# A minibinder against ATP synthase subunit delta

Target, ATP synthase subunit delta from Solitalea (possibly a single domain): MSEIKIALRYAKSLLDLAKEQNNVEEINNDVKLFRDTVKANPQLRAVLANPIISGSDKKAVLHGLFASKMDKVTIAFFDLMINKSRESFLYATSKQFNELYNLLNGIVKAEVVSALALSEGNKQQLVSALEKELNKRVILNAKVNADLIGGFVLTVGDKQFDTTIAKQLNELKKNFMSNDFVAQL

Starting binder: DEDDDDDETQEELKEELREEVKHLNIDYRRVDAKRVLLRLMRRSTDPEMYEALYALYELFEEADDDDDD

The two are predicted to dock like this:
């Protein structure tokens, strides 16, 4: 059984219960907090993965970190995964939950990598163009890679744009270099 | 491995979560977590795990310092 298959199964159970209880947004915020905490503190994942540490001790650590900040459904979910001996998959589960949440809400994630940081204005123009083209809400993650030889790379889902959007991307690249920008809708 | 996960339906897993919520008892506090981490560090014989436990313990100290300033 793959880690992704297990993570998806548990993420779906959490989302399904959150939908029934009309608290999807609260649970999504909790899962994001957990995901961000693990990203910043990978030692938490290492402790959860250690089979010698008891489930009771793992629950105590997770409750101490999160119980005052999270909905009881989320805390119960941590306990459930520990009871099932699946707590080492909690981080992967949080990532799968984010994917299911985005699918539920018609949200598309995009990533732009550029040699120089994009201005907030340029980011907003890119988001607006993508939302208009895709007819979906877009969340943009911007990264800088100084090793890029000019321009930028835009990824939406697991695909790169290579059609009419490519012209808009080239115009953005030129405006970034020259500080002249004309939005085409 | 292939038998345990295949025997439980998605709906059954959701129902187990609902039962866990129903019986949840949140009595643990930051002080309790710090005490657990100190005990685990004292008993640890693996240097890599000791460092992980210590780094995690520092999250509780770091948050306290931020609040006290």
């Amino acid at each position: 059984m793959s880690e992704i298959k297990i993570a998806l199964r548990y993420a779906k159970s959490l989302l399904d219960l959150a939908k029934e209880q009309n608290n999807v947004e609260e649970i999504n915020n909790d899962v994001k907090l957990f995901r961000d905490t693990v990203k910043a503190n990978p030692q938490l994942r290492a402790v959860l993965a250690n089979p010698i540490i008891s489930g009771s001790d793992k629950k105590a650590v997770l409750h101490g970190l999160f119980a005052s900040k999270m909905d009881k459904v989320t805390i119960a979910f941590f306990d459930l995964m520990i009871n099932k001996s699946r707590e080492s998959f909690l981080y992967a589960t949080s990532k799968q939950f984010n994917e299911l949440y985005n699918l539920l809400n018609g949200i598309v994630k995009a990533e732009v990598v550029s040699a120089l940081a994009l201005s907030e204005g340029n980011k907003q123009q890119l988001v607006s163009a993508l939302e208009k083209e895709l007819n979906k809400r877009v969340i943009l993650n911007a990264k800088v890679n100084a090793d890029l030889i000019g321009g930028f790379v835009l990824t939406v889902g697991d695909k790169q744009f290579d059609t009419t959007i490519a012209k808009q991307l080239n115009e953005l690249k030129k405006n970034f270099m020259s500080n002249d920008f004309v939005a085409q809708l | 491995d292939e038998d345990d996960d295949d025997d439980e339906t998605q709906e059954e897993l959701k129902e187990e979560l609902r039962e866990e919520v129903k019986h949840l008892n949140i009595d643990y506090r930051r002080v309790d977590a710090k005490r657990v981490l100190l005990r685990l560090m004292r008993r640890s014989t693996d240097p890599e795990m000791y460092e992980a436990l210590y780094a995690l313990y520092e999250l509780f100290e770091e948050a306290d310092d931020d609040d006290d300033d």

The site was mostly helical. Binder helix 1 crossed a hydrophobic patch around target Leu17, Ala76 and Leu80, bordered by charged residues. A central loop led to helix 2, beside target Asp57 and Val61, while helix 3 covered target Leu44, Val47 and Leu65.

Nothing was measured: every structure and outcome came from computation. Each trial made replacements in the incumbent, the best binder so far, which changed only where stated.

## The loops and helical faces

Trial 1 paired Gln10Ala with Asp27Pro. Gln10 had rested on target Lys12, while Asp27 had no steady partner. With both, predicted binding improved, and the variant became the incumbent. Ala10 kept its contact, Pro27 grazed target His63, and binder Ile26, Tyr28 and Arg30 gained target His63, Lys59 and Gly64, respectively. Proline may have stiffened the loop, though helix-favoring alanine could also have contributed.

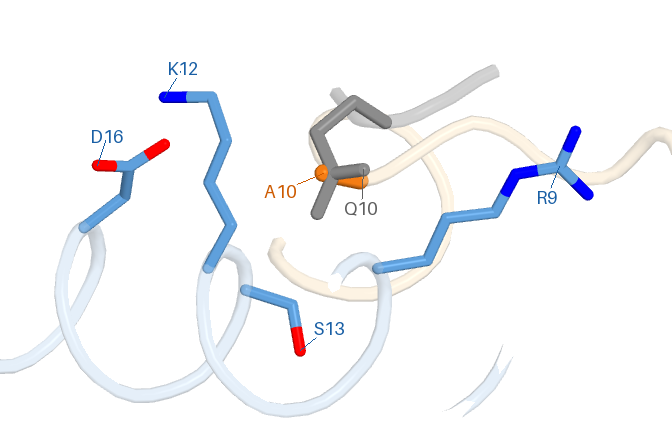
Gln10Ala beside target Arg9, Lys12, Ser13 and Asp16, with the old side chain gray, the new orange and the target blue. In every panel, a dashed line is a polar contact in that particular model; the text counts only contacts that most of the models share.

Trial 2 combined Asp6Gly, Leu24Asn, Met49Tyr and Leu53Trp. Asp6 had bonded to target Arg9 and Arg86, Leu24 covered target Lys72, Ile75 and Ala76, and Met49 and Leu53 lay near target Asn50 and Val47. The variant was predicted to be a far worse binder. Trp53 made closer contact, but Gly6 detached and Asn24 kept only target Lys72, perhaps sacrificing useful hydrophobic cover.

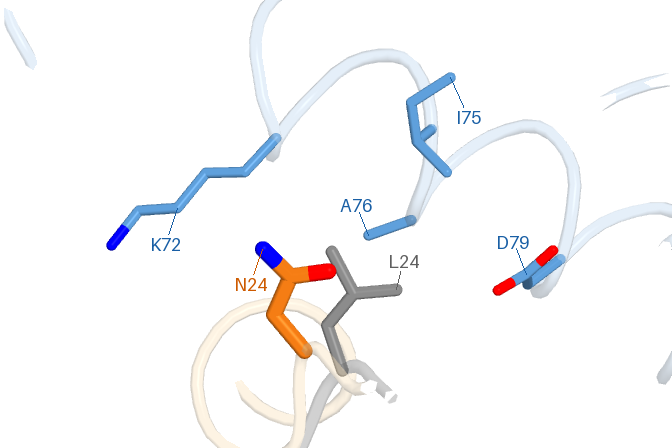
Leu24Asn beside target Lys72, Ile75, Ala76 and Asp79.

Trial 3 made Glu20Ser, Ala33Leu, Leu37Asp and Phe60Trp. Glu20 had hydrogen-bonded to target Asn83, Ala33 and Leu37 bordered target Val61, and Phe60 covered target Gly64 and Leu65. Together they produced a large loss in computed binding. No reliable pose emerged; placing a charge against valine was one plausible cause.

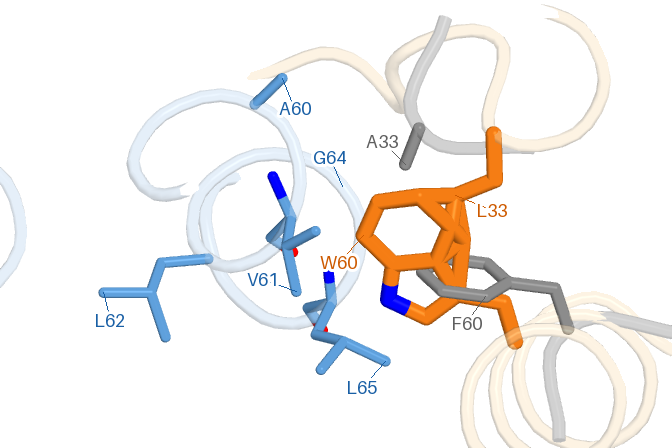
Phe60Trp and Ala33Leu near target Val61, Gly64 and Leu65.

## Helix 1 and the Tyr28 loop

Trial 4 introduced Lys14Val, Leu17Ala, Tyr28Arg and Arg30Asp. Lys14 had formed a salt bridge with target Glu20, and binder Leu17 sat among target Leu14, Leu17, Ala76, Phe77 and Leu80. Tyr28 and Arg30 covered target Lys59, Ala60, His63 and Gly64. Per the model, affinity probably fell steeply. The bridge vanished, Arg28 disengaged, and Ala17 and Asp30 scarcely reached the target. Alanine was likely too small for the hydrophobic patch.

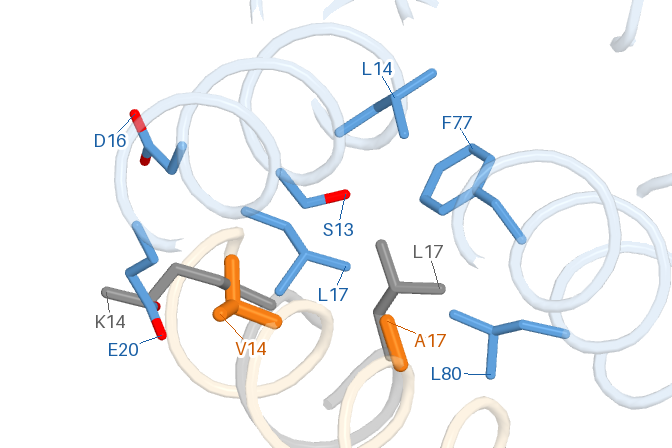
Leu17Ala and Lys14Val near target Leu14, Leu17, Glu20, Phe77 and Leu80.

Trial 5 tested Lys14Phe, Arg30Asn, Leu40Ile and Leu56Ile. These positions had touched target Glu20, Gly64, Ile53 and the Leu44 region, respectively. With these replacements, predicted binding weakened greatly. Phe14 kept its neighbors without the salt bridge, Asn30 loosened, Ile40 added target Asp57, and Ile56 lost target Val61. Such modest shifts did not explain the drop.

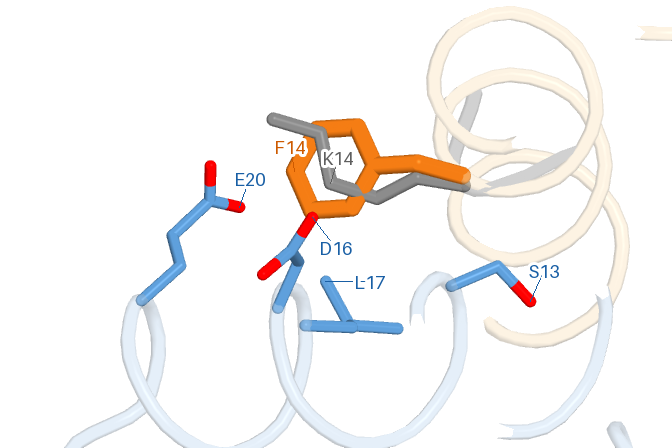
Lys14Phe beside target Ser13, Asp16, Leu17 and Glu20.

Trial 6 combined Glu8Ser, Glu16Asn, Leu40Pro and Phe60Tyr. Both glutamates had paired with target Lys84, Leu40 touched target Ile53, and Phe60 lay over target Gly64 and Leu65. The modelled variant bound far worse than the incumbent. Both salt bridges disappeared, Pro40 left Ile53, and Tyr60 kept only Leu65. Proline probably distorted helix 2.

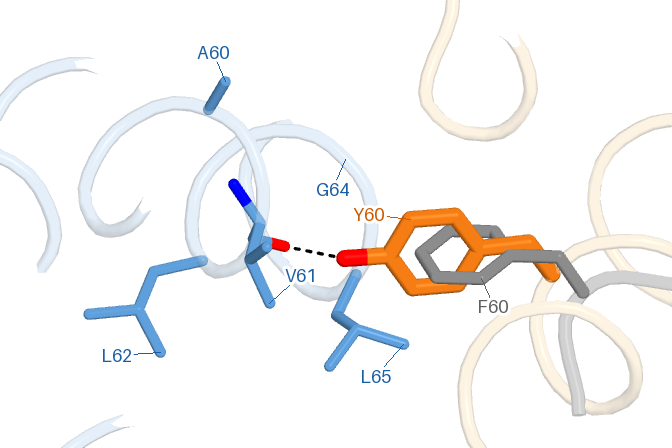
Phe60Tyr near target Val61, Gly64 and Leu65.

Trial 7 made Asn25Ser, Tyr28His, Arg30Glu and Leu59Ala. Asn25 had brushed target His63 and Asp79, Tyr28 and Arg30 spanned the target surface from Lys59 to Gly64, and Leu59 met target Asn41 and Leu65. The set produced a loss in predicted binding. His28 disengaged and the others made only glancing contacts, suggesting that the smaller side chains covered too little.

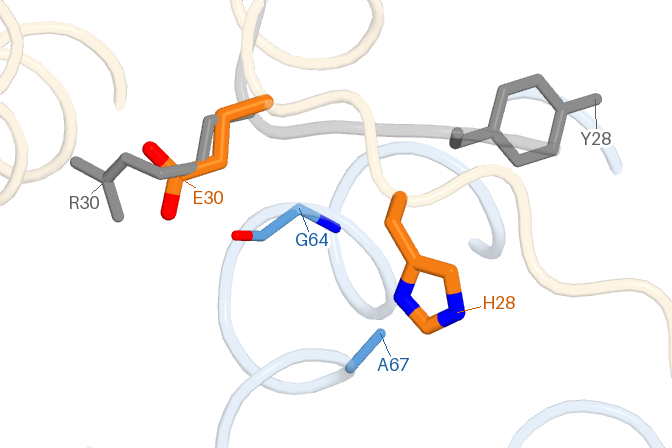
Tyr28His and Arg30Glu near target Gly64 and Ala67, with the old binder laid onto the new pose.

Trial 8 paired Lys14Ala with Asp69Gln. Lys14 had touched target Ser13, Asp16, Leu17 and Glu20; Asp69 had no lasting contact. Per the model, affinity probably changed little. Ala14 retained only Ser13 and Gln69 stayed free, so the salt bridge seemed dispensable, perhaps because water competed for it.

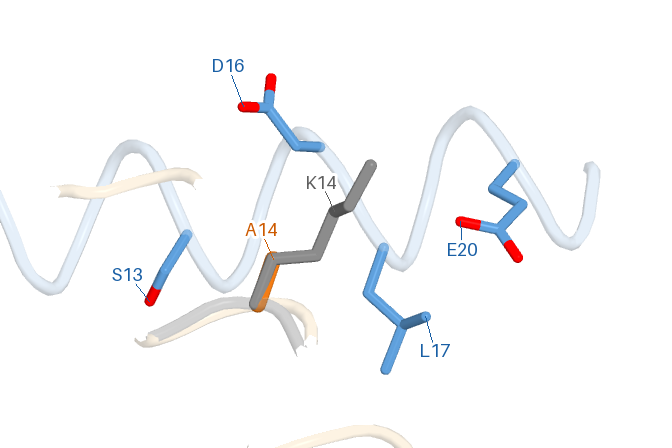
Lys14Ala beside target Ser13, Asp16, Leu17 and Glu20.

## Helices 2 and 3 and their surroundings

Trial 9 joined Leu37His and Ala55Val, at positions touching target Val61 and Gln43, respectively. With the pair, computed binding weakened sharply. Both contacts survived, but binder Arg30 lost target Gly64 and Leu56 lost target Gln43. Polar histidine may have suited valine poorly, or branched Val55 may have unsettled its helix.

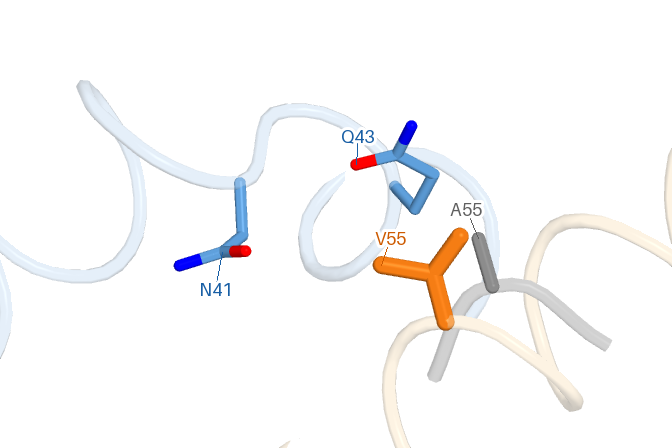
Ala55Val beside target Asn41 and Gln43.

Trial 10 introduced Asp6Arg, Glu20Trp, Arg30Tyr and Leu37Val. Asp6 had paired with target Arg86, binder Glu20 sat near the like-charged target Asp79, and Arg30 and Leu37 touched target Gly64 and Val61. The variant was a worse predicted binder. Trp20 hydrogen-bonded to Asp79, but Arg6 faced a positive charge, Tyr30 and Val37 loosened, and binder Leu56 lost target Gln43, Leu44 and Val47. The lost packing probably outweighed the new bond.

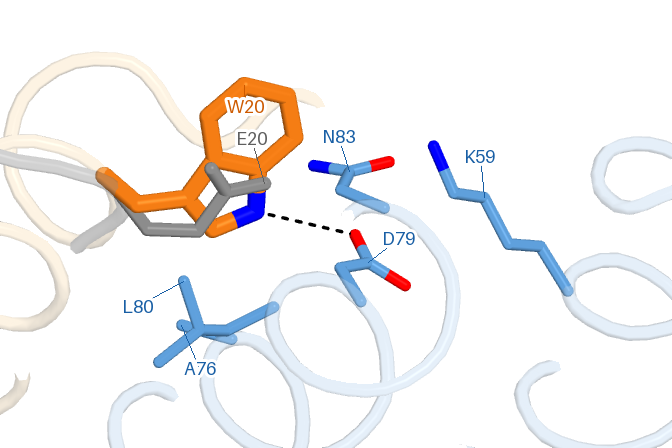
Glu20Trp beside target Ala76, Asp79, Leu80 and Asn83.

Trial 11 tested Leu13Asp, Ile26Asp, Ala55Ser and Leu56Ile. Leu13 had touched target Arg9 and Tyr10, Ile26 target His63 and Ile75, and the other two the target's Gln43 region. Together they produced no net change in modelled binding. Asp26 detached, Ser55 kept Gln43, and Ile56 held target Leu44 and Val47. A new salt bridge from Asp13 to target Arg9 may have offset the losses.

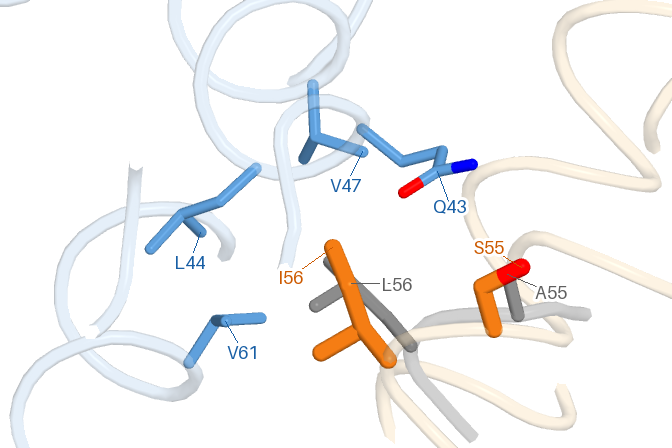
Leu56Ile and Ala55Ser near target Gln43, Leu44, Val47 and Val61.

Trial 12 combined Lys14Asn, Arg18Leu, Tyr28Ile and Val36Arg. Lys14 and Arg18 had both paired with target Glu20, Tyr28 covered target Lys59, Ala60 and His63, and Val36 touched target Asp57. Per the model, affinity probably dropped a long way. Arg36 bonded to target Ser56 and Asp57, but both bridges to Glu20 vanished, Ile28 covered less, and binder Ile26 let go. Losing both bridges may have cost more than losing one.

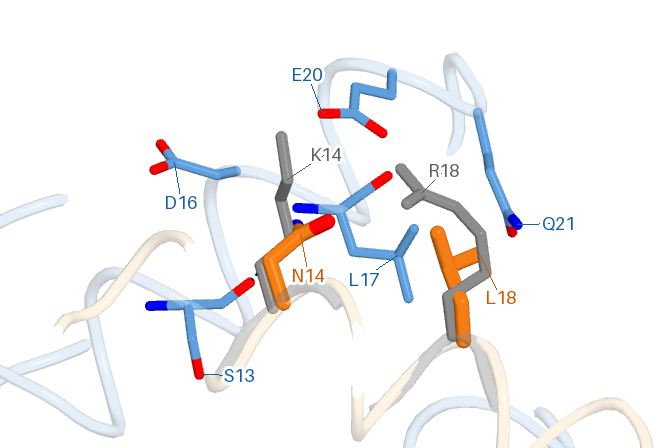
Lys14Asn and Arg18Leu near target Ser13, Leu17 and Glu20.

## The polar rim and adjoining packing

Trial 13 made Asp5Arg, Glu8Ala, Leu13Ala and Glu20Pro. Asp5 had been free, Glu8 bonded to target Arg9 and Lys84, Leu13 touched target Arg9 and Tyr10, and binder Glu20 bonded to target Asn83. With these, predicted binding weakened severely. Arg5 stayed free, Ala8 detached, Ala13 kept only Tyr10, and Pro20 just grazed target Ala76. Proline likely disrupted helix 1.

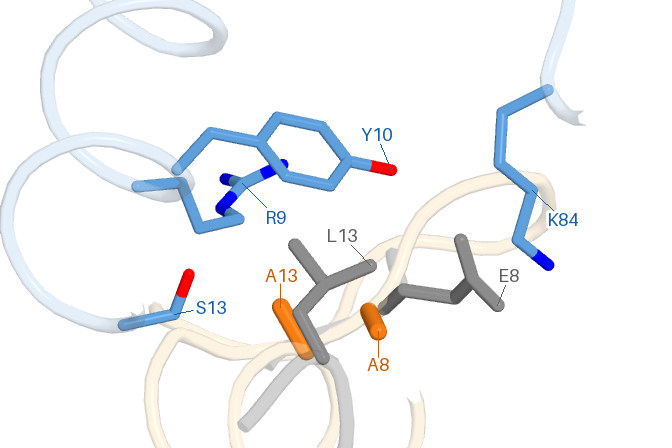
Leu13Ala and Glu8Ala near target Arg9, Tyr10 and Lys84.

Trial 14 introduced Glu16Asn, Asn25Ile, Arg39Phe and Met49Glu. Glu16 and Arg39 had paired with target Lys84 and Asp57, Asn25 brushed target His63, and Met49 touched target Asn50. The variant was expected to bind worse than the incumbent. Both bridges broke, Glu49 left Asn50, and binder Leu37 lost target Val61. New bridges from binder Asp7 to target Arg9 and Arg86 apparently could not compensate.

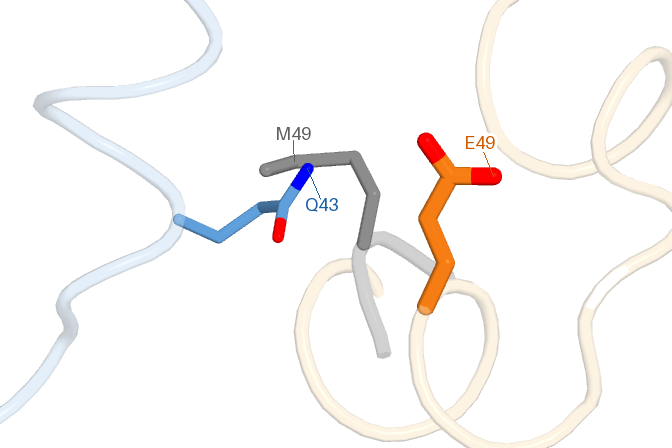
Met49Glu near target Gln43, with the old binder laid onto the new pose.

Trial 15 tested Arg18Lys, Glu20Leu, Ala52Phe and Leu56Ile. Arg18 had paired with target Glu20, binder Glu20 bonded to target Asn83, and Ala52 and Leu56 adjoined target Gln43. The set produced a large predicted loss in binding. Lys18 kept its bridge, but Leu20 lost the hydrogen bond. Phe52 spread onto target Asn41 and Leu44 while Ile56 moved to target Leu65, suggesting that the bulky ring displaced helix 3.

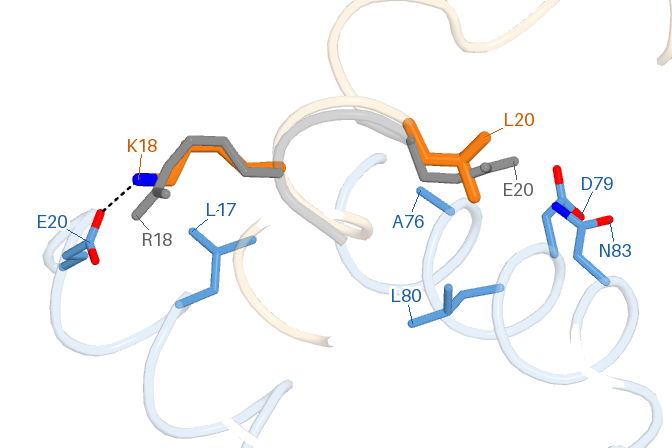
Glu20Leu and Arg18Lys near target Glu20, Ala76, Asp79 and Asn83.

Trial 16 paired Leu37Ala with Leu59Phe. Leu37 had rested on target Val61, and Leu59 on target Asn41 and Leu65. Per the model, affinity probably fell substantially. Ala37 lost contact, Phe59 kept only Leu65, and binder Leu56 left target Leu44. Every variant altering Leu37 had fared worse, hinting that leucine's reach and hydrophobicity both mattered, though it was never replaced alone.

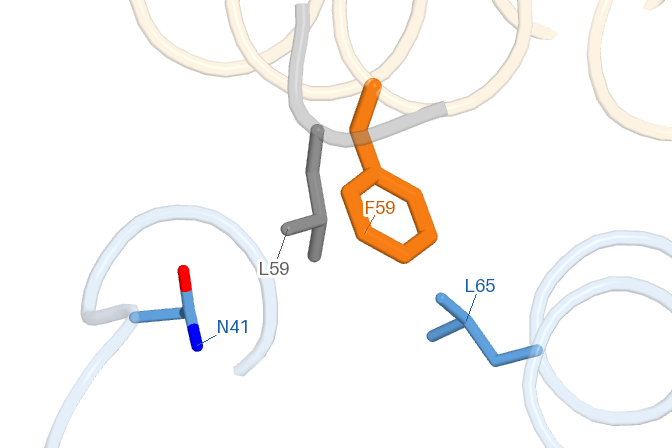
Leu59Phe beside target Asn41 and Leu65.

Trial 17 combined Asp6Glu, Glu8Met, Glu20Gln and Leu24Gln. Asp6 and Glu8 had paired with target Arg86 and Lys84, binder Glu20 lay between target Asp79 and Asn83, and Leu24 covered target Lys72, Ile75 and Ala76. With all four, predicted binding improved, making this the incumbent. Glu6 detached, and Met8 kept only a backbone bond to target Arg9. Gln20 retained the Asn83 bond without repelling Asp79, while Gln24 touched Ala76 and bonded to Asp79, which the shorter asparagine had not done. Neutral amides probably suited this acidic spot.

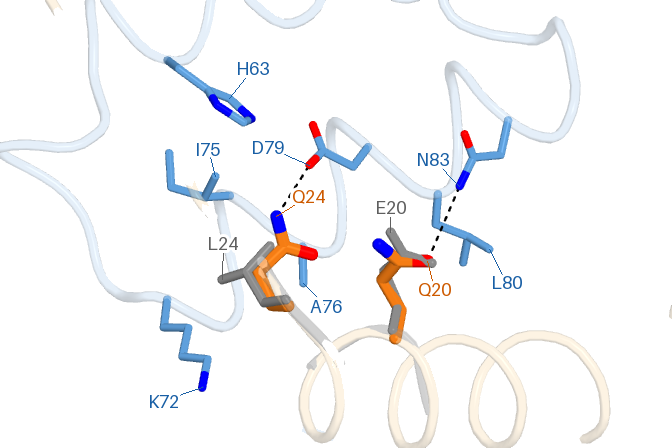
Leu24Gln and Glu20Gln near target Ala76, Asp79 and Asn83.

Trial 18 paired Gln24Ala with Ala33Val. Gln24 had bonded to target Asp79, and Ala33 skimmed target Ala60, Val61 and Gly64. The variant was a far worse predicted binder. Ala24 detached and binder Val21 lost target Ala76, while Val33 pressed on target Val61 and Gly64 and binder Leu37 lost Val61. The missing hydrogen bond, crowding by valine, or both could have been responsible.

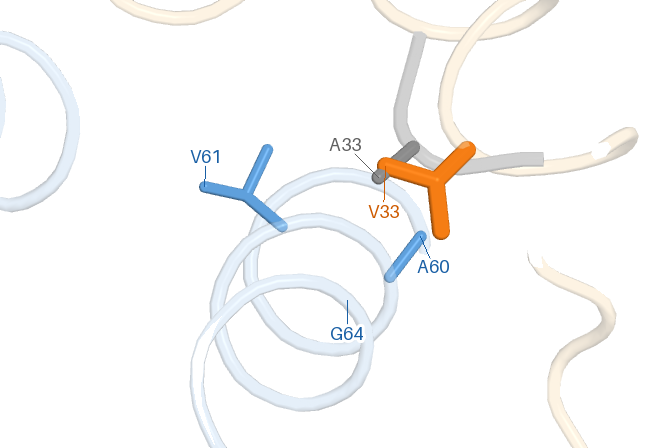
Ala33Val beside target Ala60, Val61 and Gly64.

## The resulting interface

The best design came from trial 17 and carried Asp6Glu, Glu8Met, Gln10Ala, Glu20Gln, Leu24Gln and Asp27Pro. Its interface was confidently modelled, and its predicted binding far exceeded that of the start.

Final binder: DEDDDEDMTAEELKEELREQVKHQNIPYRRVDAKRVLLRLMRRSTDPEMYEALYALYELFEEADDDDDD

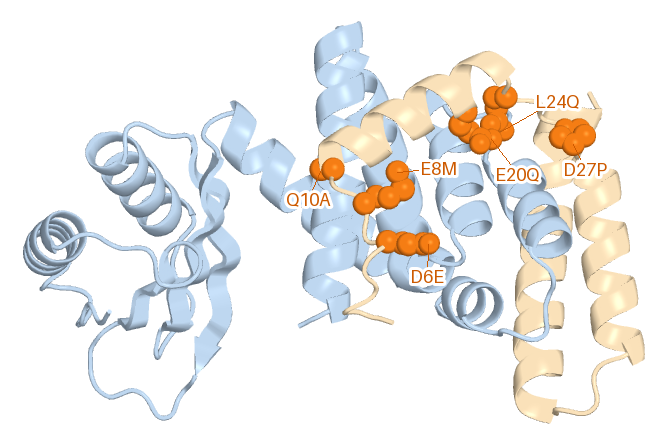
The final complex, with the target pale blue, the binder pale orange and side chains differing from the start as orange spheres.

Because replacements came in groups, lessons about single positions remained inferences. The predictions favored hydrophobic side chains at the binder's main contacts: Leu17 in the patch around target Phe77 and Leu80, Leu37 against target Val61, leucine or isoleucine at 56 over target Leu44 and Val47, and Leu59 and Phe60 by target Leu65. In the loop, they favored Pro27 beside Tyr28, whose ring covered target Lys59, Ala60 and His63.

At the rim, they favored glutamines at binder positions 20 and 24 to bond with target Asn83 and Asp79, and retention of binder Glu16, Arg18 and Arg39 opposite target Lys84, Glu20 and Asp57. Binder positions 13, 14 and 26 showed some tolerance. The predictions argued against prolines within helices, shrinking the main hydrophobic residues, polar groups at binder position 37, and added bulk at positions 33 and 52.